Scientist: How does a nanobody grip a site that mixes greasy side chains, proline-rich loops and exposed strand backbone? That is the problem posed by this NADPH-dependent FMN reductase-like domain-containing protein from Methanobrevibacter.

The target sequence is MFTYILNMSKYIIVTGSPRVGANSDAIAEFIKESLGTNDVEIWNIYEKDYTYCHADNACKELGHCSIDDDATDLVADLKEADGAFLISPIYFGRLPGPVYTIIDRFYGVFNPAKGLDVPSPDKKIGFVLTMGGDEEAVKNAEPVAAQAGFAFSVVGFGASDSVILGGNNDPTAFANSDEEQAKVKTLVDWML

The starting nanobody is QVQLQESGGGLVQAGGSLRLSCAASGSIDNFNQVGWYRQAPGKQRELVAVILFGEIVYADSVKGRFTISRDNAKNTVYLQMDSLRPEDTAVYYCNALPVGKSVRAYWGQGTQVTVSS

This is the structural model for those sequences.
């Protein structure tokens, strides 16, 4: 039996759009291809089975969340990842409810006595946010990415950056936009 | 650009107290996360205390003995360390994640705390 060890980084791409085949899927595949031979997992929050945090604080004694669902697995995978991306629309100047539901599940691993991760500038999360609007709308979206980036420090991410793309119902819009692809490529290059 | 400078470390006998300070080059009321970490020789850096979104969290090993606080007017974060034990011996680091367009963790240079038995 032959075993070889690949020196690969592990990345997780979390997608937060409810539409299958939408631009978020095209963006996720573009990022995966741009990461090359690294180990990449794509995780669509609308295709998973999980619940919100129950706020029972059982995790503080256990050292892990008492709920065992797909969000529990994602949080564990994020702790072990070398980097991550979140692809998400912006609704009403904020991330969608399911994204915040996942972020709330980080509470299950926020326990210094049981092994809290140290936020490292080398463990990065990149945000690809889709929204309509002009330069003013884009400027108003920047705090949303920063707020989410702080939350990811709980699972060890110590750096974040973001790109903003236009909202578009045409599922081929990203695939046909050299400009948007270049923005995402810049974010991938920053990740690497 | 933020710079963090720790002070207040030193040698102290077991059972004693020290107060660490971390001065920031900018306003710390723009930080959603400020805290203290430590690293003993041959060990990984570990959390000691953090203020995260206004909530205070301590490592179990220091709970009841250490107190984190901040003074926004002085742009300073404090760690009051009471009932010190030899196992608290480490380099203590201040950490902050400022509010901005992107997040980047900033770390101080560290201050040595040595607790003799």

Colleague: Every structure and outcome here comes from computation, with nothing measured in a lab. Numbering runs sequentially along each chain. Swaps are always in the nanobody, and the residues they touch are the target's. Each trial is compared with the parent, the best design so far.

Scientist: The first trial puts arginine in place of Leu52 and serine in place of Val57 in CDR2, both against Phe110, with Val57 also on Pro112. In CDR3, tyrosine replaces Ser102, beside Asp161, and serine replaces Val103, which contacts Ala146, Gly149 and Phe150 and hydrogen-bonds to Ser160. What happens?

Colleague: The set is predicted to be strongly deleterious, leaving no reliable binding pose. Making greasy contacts polar is a plausible cause.

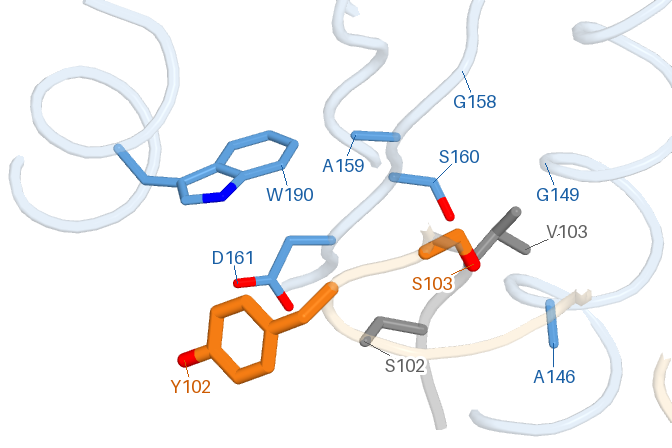
Serine in place of Val103 and tyrosine in place of Ser102 near Ala146, Ser160 and Asp161, with old side chains gray, new ones orange and target residues blue. These views use one predicted model apiece and draw its polar contacts as dashes; the description keeps to bonds found in a majority of the models.

Scientist: What about leucine in place of both Val103 and CDR2's Phe53, which each touch Phe150?

Colleague: The prediction is strongly deleterious, with the placement uncertain. Both positions stay hydrophobic, so shape may be the issue.

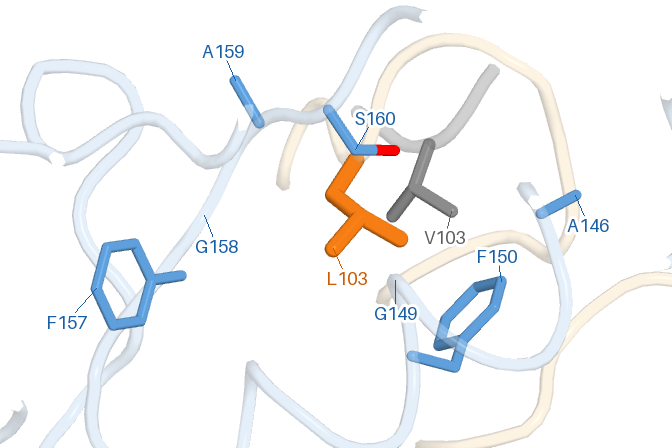
Leucine in place of Val103, with Ala146, Phe150 and Ser160.

Scientist: Suppose leucine in place of Val103 comes with CDR1 swaps: leucine for Phe31, which has no steady contact, glutamine for Asn32, on Phe150, and leucine for Gln33, which hydrogen-bonds to Ser153.

Colleague: That is also predicted to be strongly deleterious, without a trustworthy pose. Leucine cannot make Gln33's side-chain hydrogen bonds, but no single swap can be blamed.

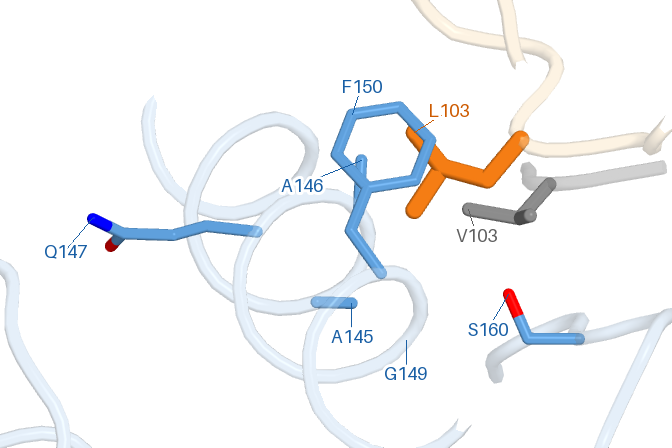
Leucine in place of Val103 near Ala146 and Phe150, with the variant laid onto the parent's pose.

Scientist: Now take leucine in place of Phe53 and Val103 again, adding isoleucine for Val57, on Phe110 and Pro112, and glycine for Ser102, on Asp161.

Colleague: This combination is predicted to be beneficial and becomes the parent. Leu103 keeps Gly149, Phe150 and the backbone bonds to Ser160, leaves Ala146, and reaches Ser153, Phe157, Gly158 and Ala159. Leu53 stays on Phe150, Ile57 keeps only Pro112, and Gly102 grazes Ala146 and Ser160. The nanobody's Leu97 and Trp107 gain Pro119, while Gln33 loses its bond and Val99 leaves Phe150.

The leucines alone fare badly, so Ile57, Gly102 or both make the difference. Perhaps glycine's flexibility lets the longer Leu103 settle in.

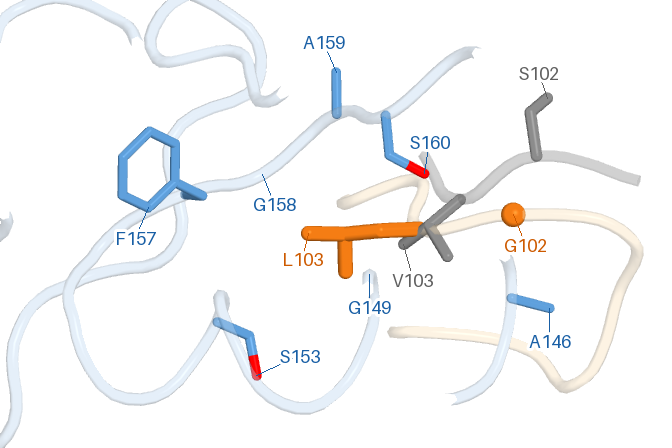
Leucine in place of Val103 and glycine in place of Ser102, with Ser153, Phe157 and Ser160.

Scientist: From that parent, how about serine in place of CDR1's Asp29, which has no steady contact, and glutamine in place of Asn32, on Phe150?

Colleague: They are predicted to be strongly deleterious. Ser29 stays clear and Gln32 still meets Phe150, but Leu97 loses Pro119 and Leu103 loses Ser153 and Phe157. A change in CDR1 may shift how CDR3 sits.

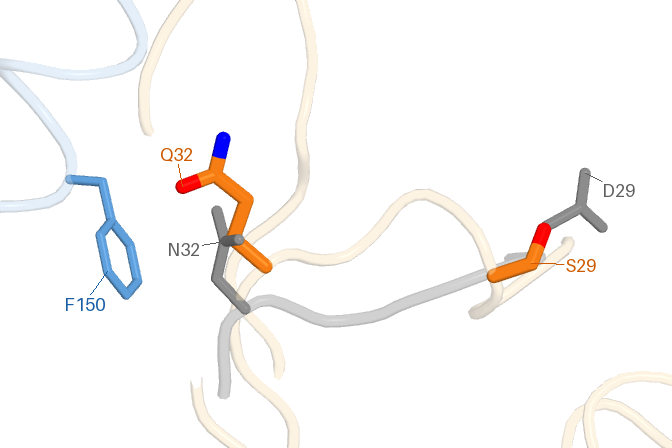
Glutamine in place of Asn32 and serine in place of Asp29, with Phe150.

Scientist: Next, alanine replaces CDR2's Tyr58, which brushes Pro112. In CDR3, phenylalanine replaces Asn95, which brushes Pro119, histidine replaces Leu103, in its niche by Phe150, and tyrosine replaces Arg104, which bonds to Ser160's backbone.

Colleague: A strongly deleterious effect is predicted, and no dependable pose emerges. Histidine's polar ring may suit that largely nonpolar niche poorly.

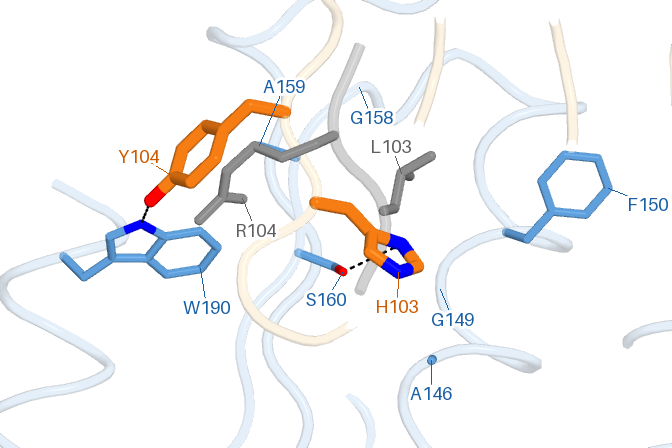
Histidine in place of Leu103 and tyrosine in place of Arg104, with Phe150 and Ser160.

Scientist: And proline in place of Ile57, on Pro112, with isoleucine for Asn95, near Pro119, serine for Gly100 and aspartate for Gly102? Both CDR3 glycines skim Ala146.

Colleague: Strongly deleterious is the prediction, with no clear docking. Adding proline and removing glycines restricts the backbone, which could distort both loops.

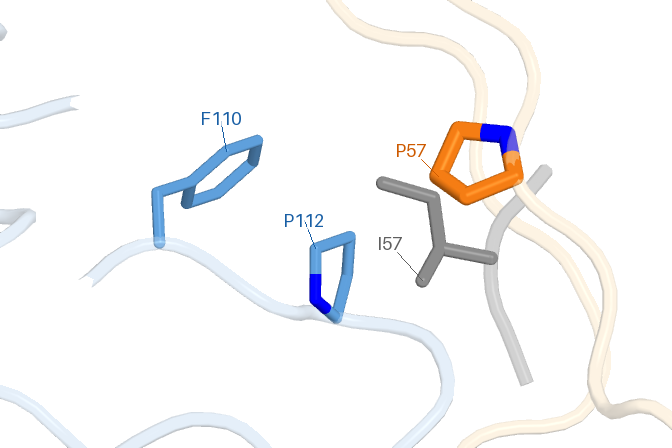
Proline in place of Ile57, with Phe110 and Pro112.

Scientist: Consider isoleucine in place of Leu52, on Phe110, threonine for Asn95, near Pro119, serine for Gly102, near Ala146, and phenylalanine for CDR3's Leu97, which touches Pro119 and Phe150.

Colleague: Together they are predicted to be strongly deleterious, and the pose is unresolved. A rigid ring at 97 might crowd the space between Pro119 and Phe150.

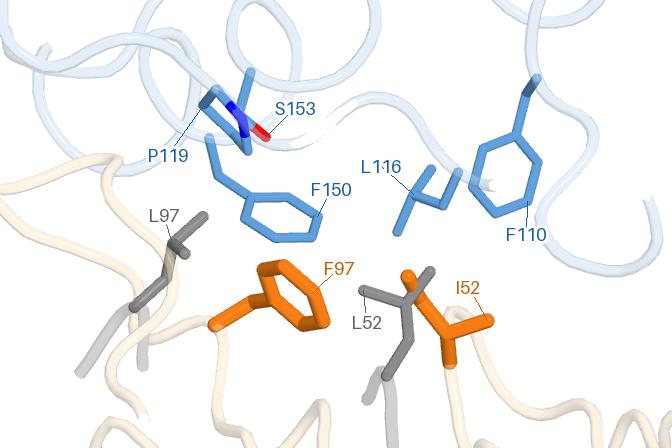
Phenylalanine in place of Leu97 and isoleucine in place of Leu52, with Phe110, Pro119 and Phe150.

Scientist: What if isoleucine replaces both Leu52 and Leu97, with alanine in place of Gly100, near Ala146, and phenylalanine in place of Leu103, by Phe150?

Colleague: That is predicted to be deleterious, though a pose survives. Ile52 adds Phe150, Ile97 and Ala100 keep their neighbors, and Phe103 extends to Ile125. The nanobody's Gln33 gains Phe150, and its Lys101 forms a salt bridge with Glu142. These gains don't explain the decline; more contact need not mean a better fit.

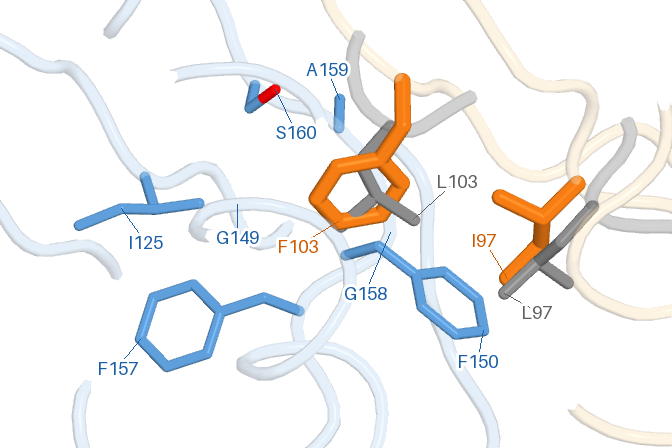
Phenylalanine in place of Leu103 and isoleucine in place of Leu97, with Ile125, Phe150 and Phe157.

Scientist: Take serine in place of Ile57 and aspartate for Tyr58, both by Pro112, aspartate for Asn95, near Pro119, and tyrosine for CDR3's Ala105. That alanine touches Pro119 and pairs backbones with Gly158.

Colleague: The predicted result is strongly deleterious, with no convincing pose. Tyrosine may be too bulky where the backbones meet, and the new charges have no obvious partners.

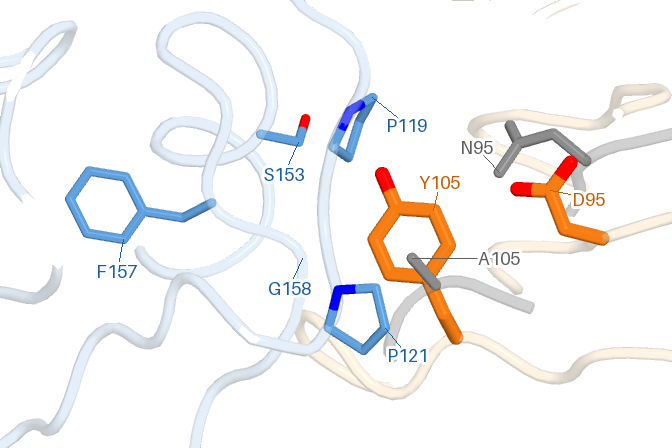
Tyrosine in place of Ala105 and aspartate in place of Asn95, with Pro119 and Gly158.

Scientist: How about asparagine in place of Tyr58, at the edge of Pro112, and tyrosine in place of Arg104, bonded to Ser160?

Colleague: This pair is predicted to be neutral, so the parent stays. Asn58 grazes Ala113, and Tyr104 trades the hydrogen bond for contact with Pro121 and Ala159. Neither original side chain seems essential.

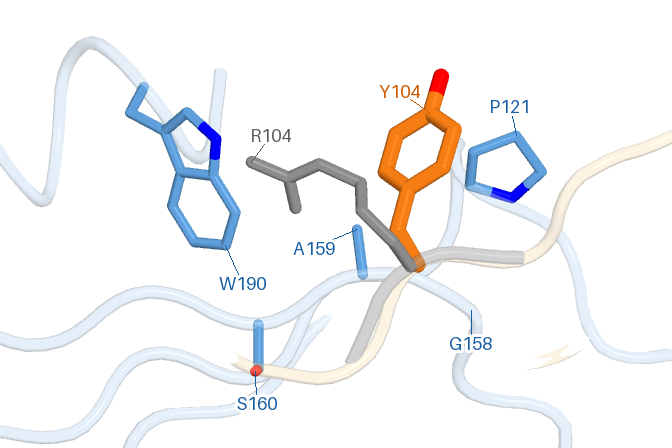
Tyrosine in place of Arg104, with Pro121, Ala159 and Ser160.

Scientist: Another trial has valine in place of Leu52, on Phe110, arginine for Leu53, on Phe150, and aspartate for both Gly102 and Leu103, along the Ser160 strand.

Colleague: It is predicted to be strongly deleterious and yields no credible pose. Burying charges around Phe150 would be costly, and the target's Asp161 could repel the aspartates.

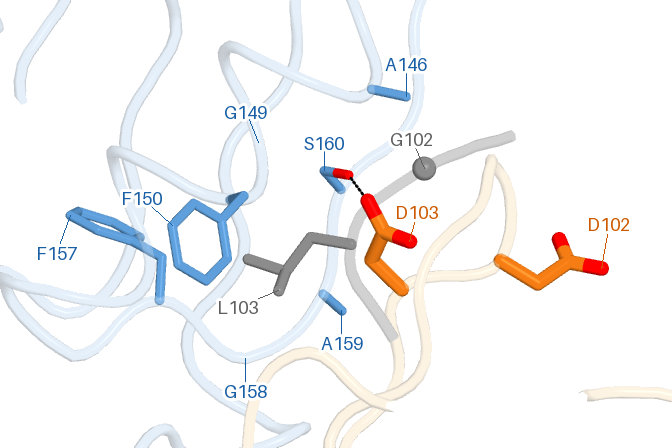
Aspartate in place of Leu103 and Gly102, with Phe150 and Ser160.

Scientist: Then there is phenylalanine in place of Gln33 and isoleucine for Asn95, both now skirting Pro119, methionine for CDR2's Ala59, skirting Pro112, and tyrosine for Leu97, on Pro119 and Phe150.

Colleague: Those swaps come out strongly deleterious in the prediction, with the orientation unsettled. Their added bulk may overfill the interface.

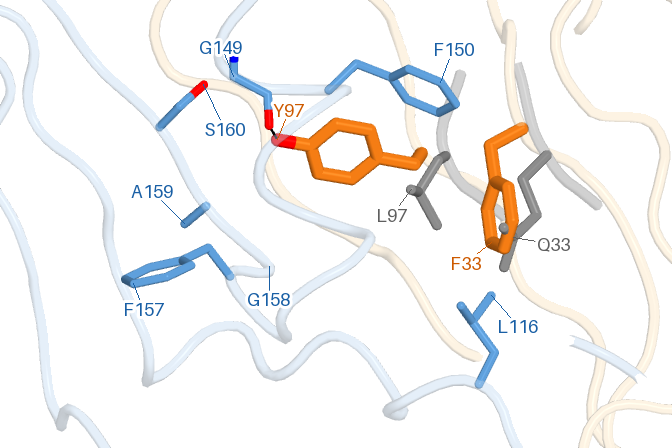
Tyrosine in place of Leu97 and phenylalanine in place of Gln33, with Leu116 and Phe150.

Scientist: What of isoleucine in place of Leu52, on Phe110, and of Leu103, by Phe150, with tyrosine for Asn95, near Pro119, and phenylalanine for Arg104, bonded to Ser160?

Colleague: Again the prediction is strongly deleterious, with no reliable pose. Ile52 and a ring at 104 each allow a pose in other trials, so Tyr95 or Ile103 is the likelier suspect.

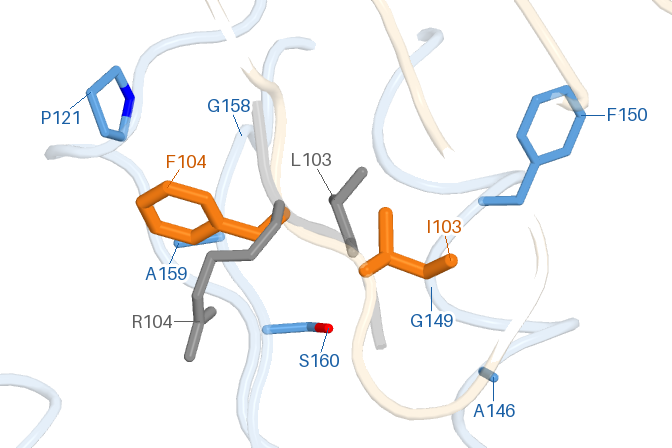
Isoleucine in place of Leu103 and phenylalanine in place of Arg104, with Pro121, Phe150 and Ser160.

Scientist: Suppose only the glycines skimming Ala146 change, with glutamate in place of Gly100 and serine in place of Gly102.

Colleague: Even that is predicted to be strongly deleterious, leaving the pose in doubt. Serine at 102 works in the starting design, so it may conflict with Leu103, or glutamate may be the trouble.

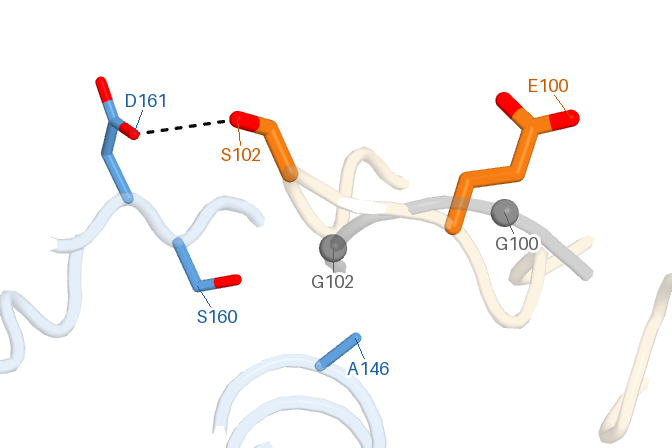
Serine in place of Gly102 and glutamate in place of Gly100, with Ala146, Ser160 and Asp161.

Scientist: Back in CDR1, what about leucine in place of Phe31, off the interface, and glutamine in place of Asn32, on Phe150?

Colleague: The pair is predicted to be strongly deleterious. Leu31 stays clear and Gln32 still touches Phe150, so contacts don't explain it. Every variant with Gln32 does badly, suggesting the shorter asparagine fits better.

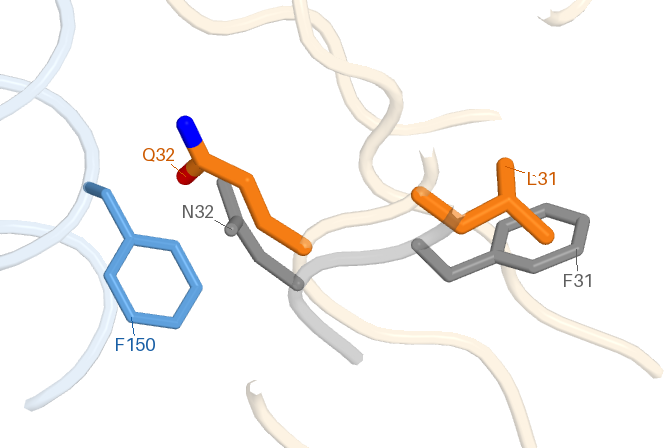
Glutamine in place of Asn32 and leucine in place of Phe31, with Phe150.

Scientist: And leucine in place of Phe31 with lysine in place of CDR3's Pro98? Neither original has a steady contact.

Colleague: These are predicted to be beneficial, giving a new parent. Neither newcomer holds the target, but Val99 now contacts Ala146 and Phe150, while Leu53 leaves Phe150 and Leu103 leaves Phe157. The effect looks indirect, perhaps through loop shape, and neither swap alone can be credited.

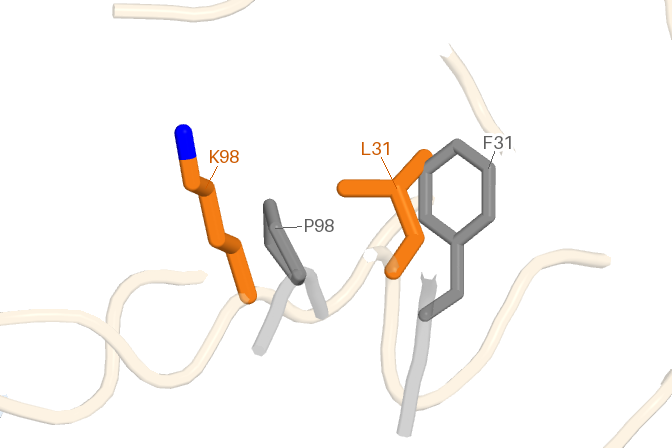
Leucine in place of Phe31 and lysine in place of Pro98, with no target residue close enough to draw.

Scientist: On that parent, what about glutamine in place of Gly102, near Ala146, and glutamate in place of Leu103, against Gly149 and Phe150?

Colleague: They are predicted to be strongly deleterious, with no trustworthy pose. Glutamate probably pays heavily for shedding water in that niche.

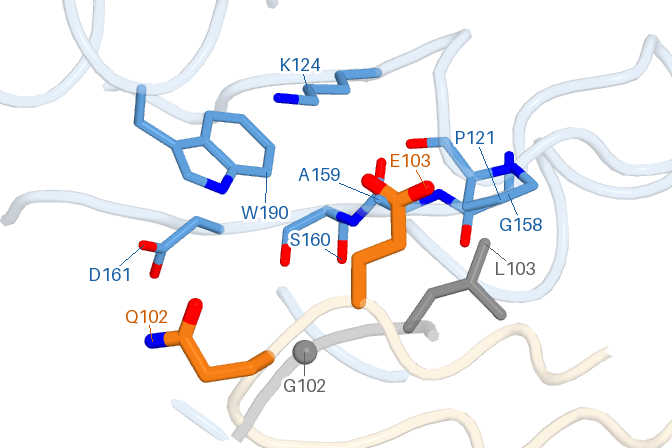
Glutamate in place of Leu103 and glutamine in place of Gly102 near Ser160 and Asp161, with the variant laid onto the parent's pose.

Scientist: Which design is best overall?

Colleague: The one carrying Leu31, Leu53, Ile57, Lys98, Gly102 and Leu103. It is predicted to be far better than the start, with moderate confidence in its interface.

Its sequence is QVQLQESGGGLVQAGGSLRLSCAASGSIDNLNQVGWYRQAPGKQRELVAVILLGEIIYADSVKGRFTISRDNAKNTVYLQMDSLRPEDTAVYYCNALKVGKGLRAYWGQGTQVTVSS

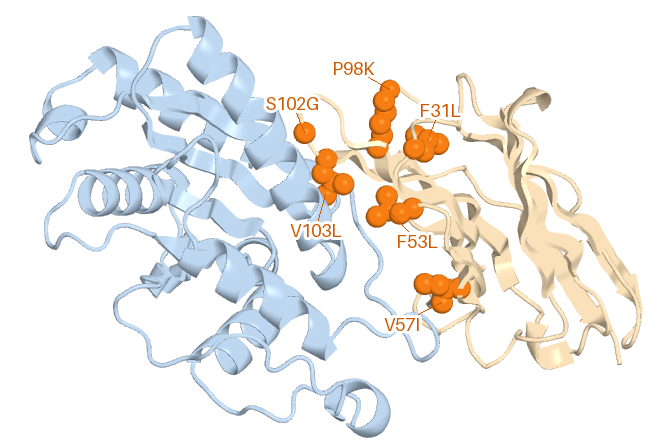
The final complex, with the target pale blue, the nanobody pale orange and side chains that differ from the start as orange spheres.

Scientist: So what does this target want?

Colleague: The predictions favor aliphatic side chains around its Phe150, supplied by the nanobody's Leu52, Leu97, Val99 and Leu103, with asparagine at 32. They favor CDR3 pairing backbones with the target, Leu103 to Ser160 and a small Ala105 to Gly158, with glycine at 102 accompanying the leucine. The target's loop from Phe110 to Pro121 takes mostly hydrophobic contact from Leu52, Ile57 and the framework's Tyr37, Leu47 and Trp107, plus backbone bonds with Asp60 and Trp107.

Positions 58 and 104 look tolerant. The predictions disfavor polar or charged residues at 103, rings at 97, glutamine at 32, and replacing Asn95 or the CDR3 glycines at 100 and 102, though each warning rests on swaps made in combination.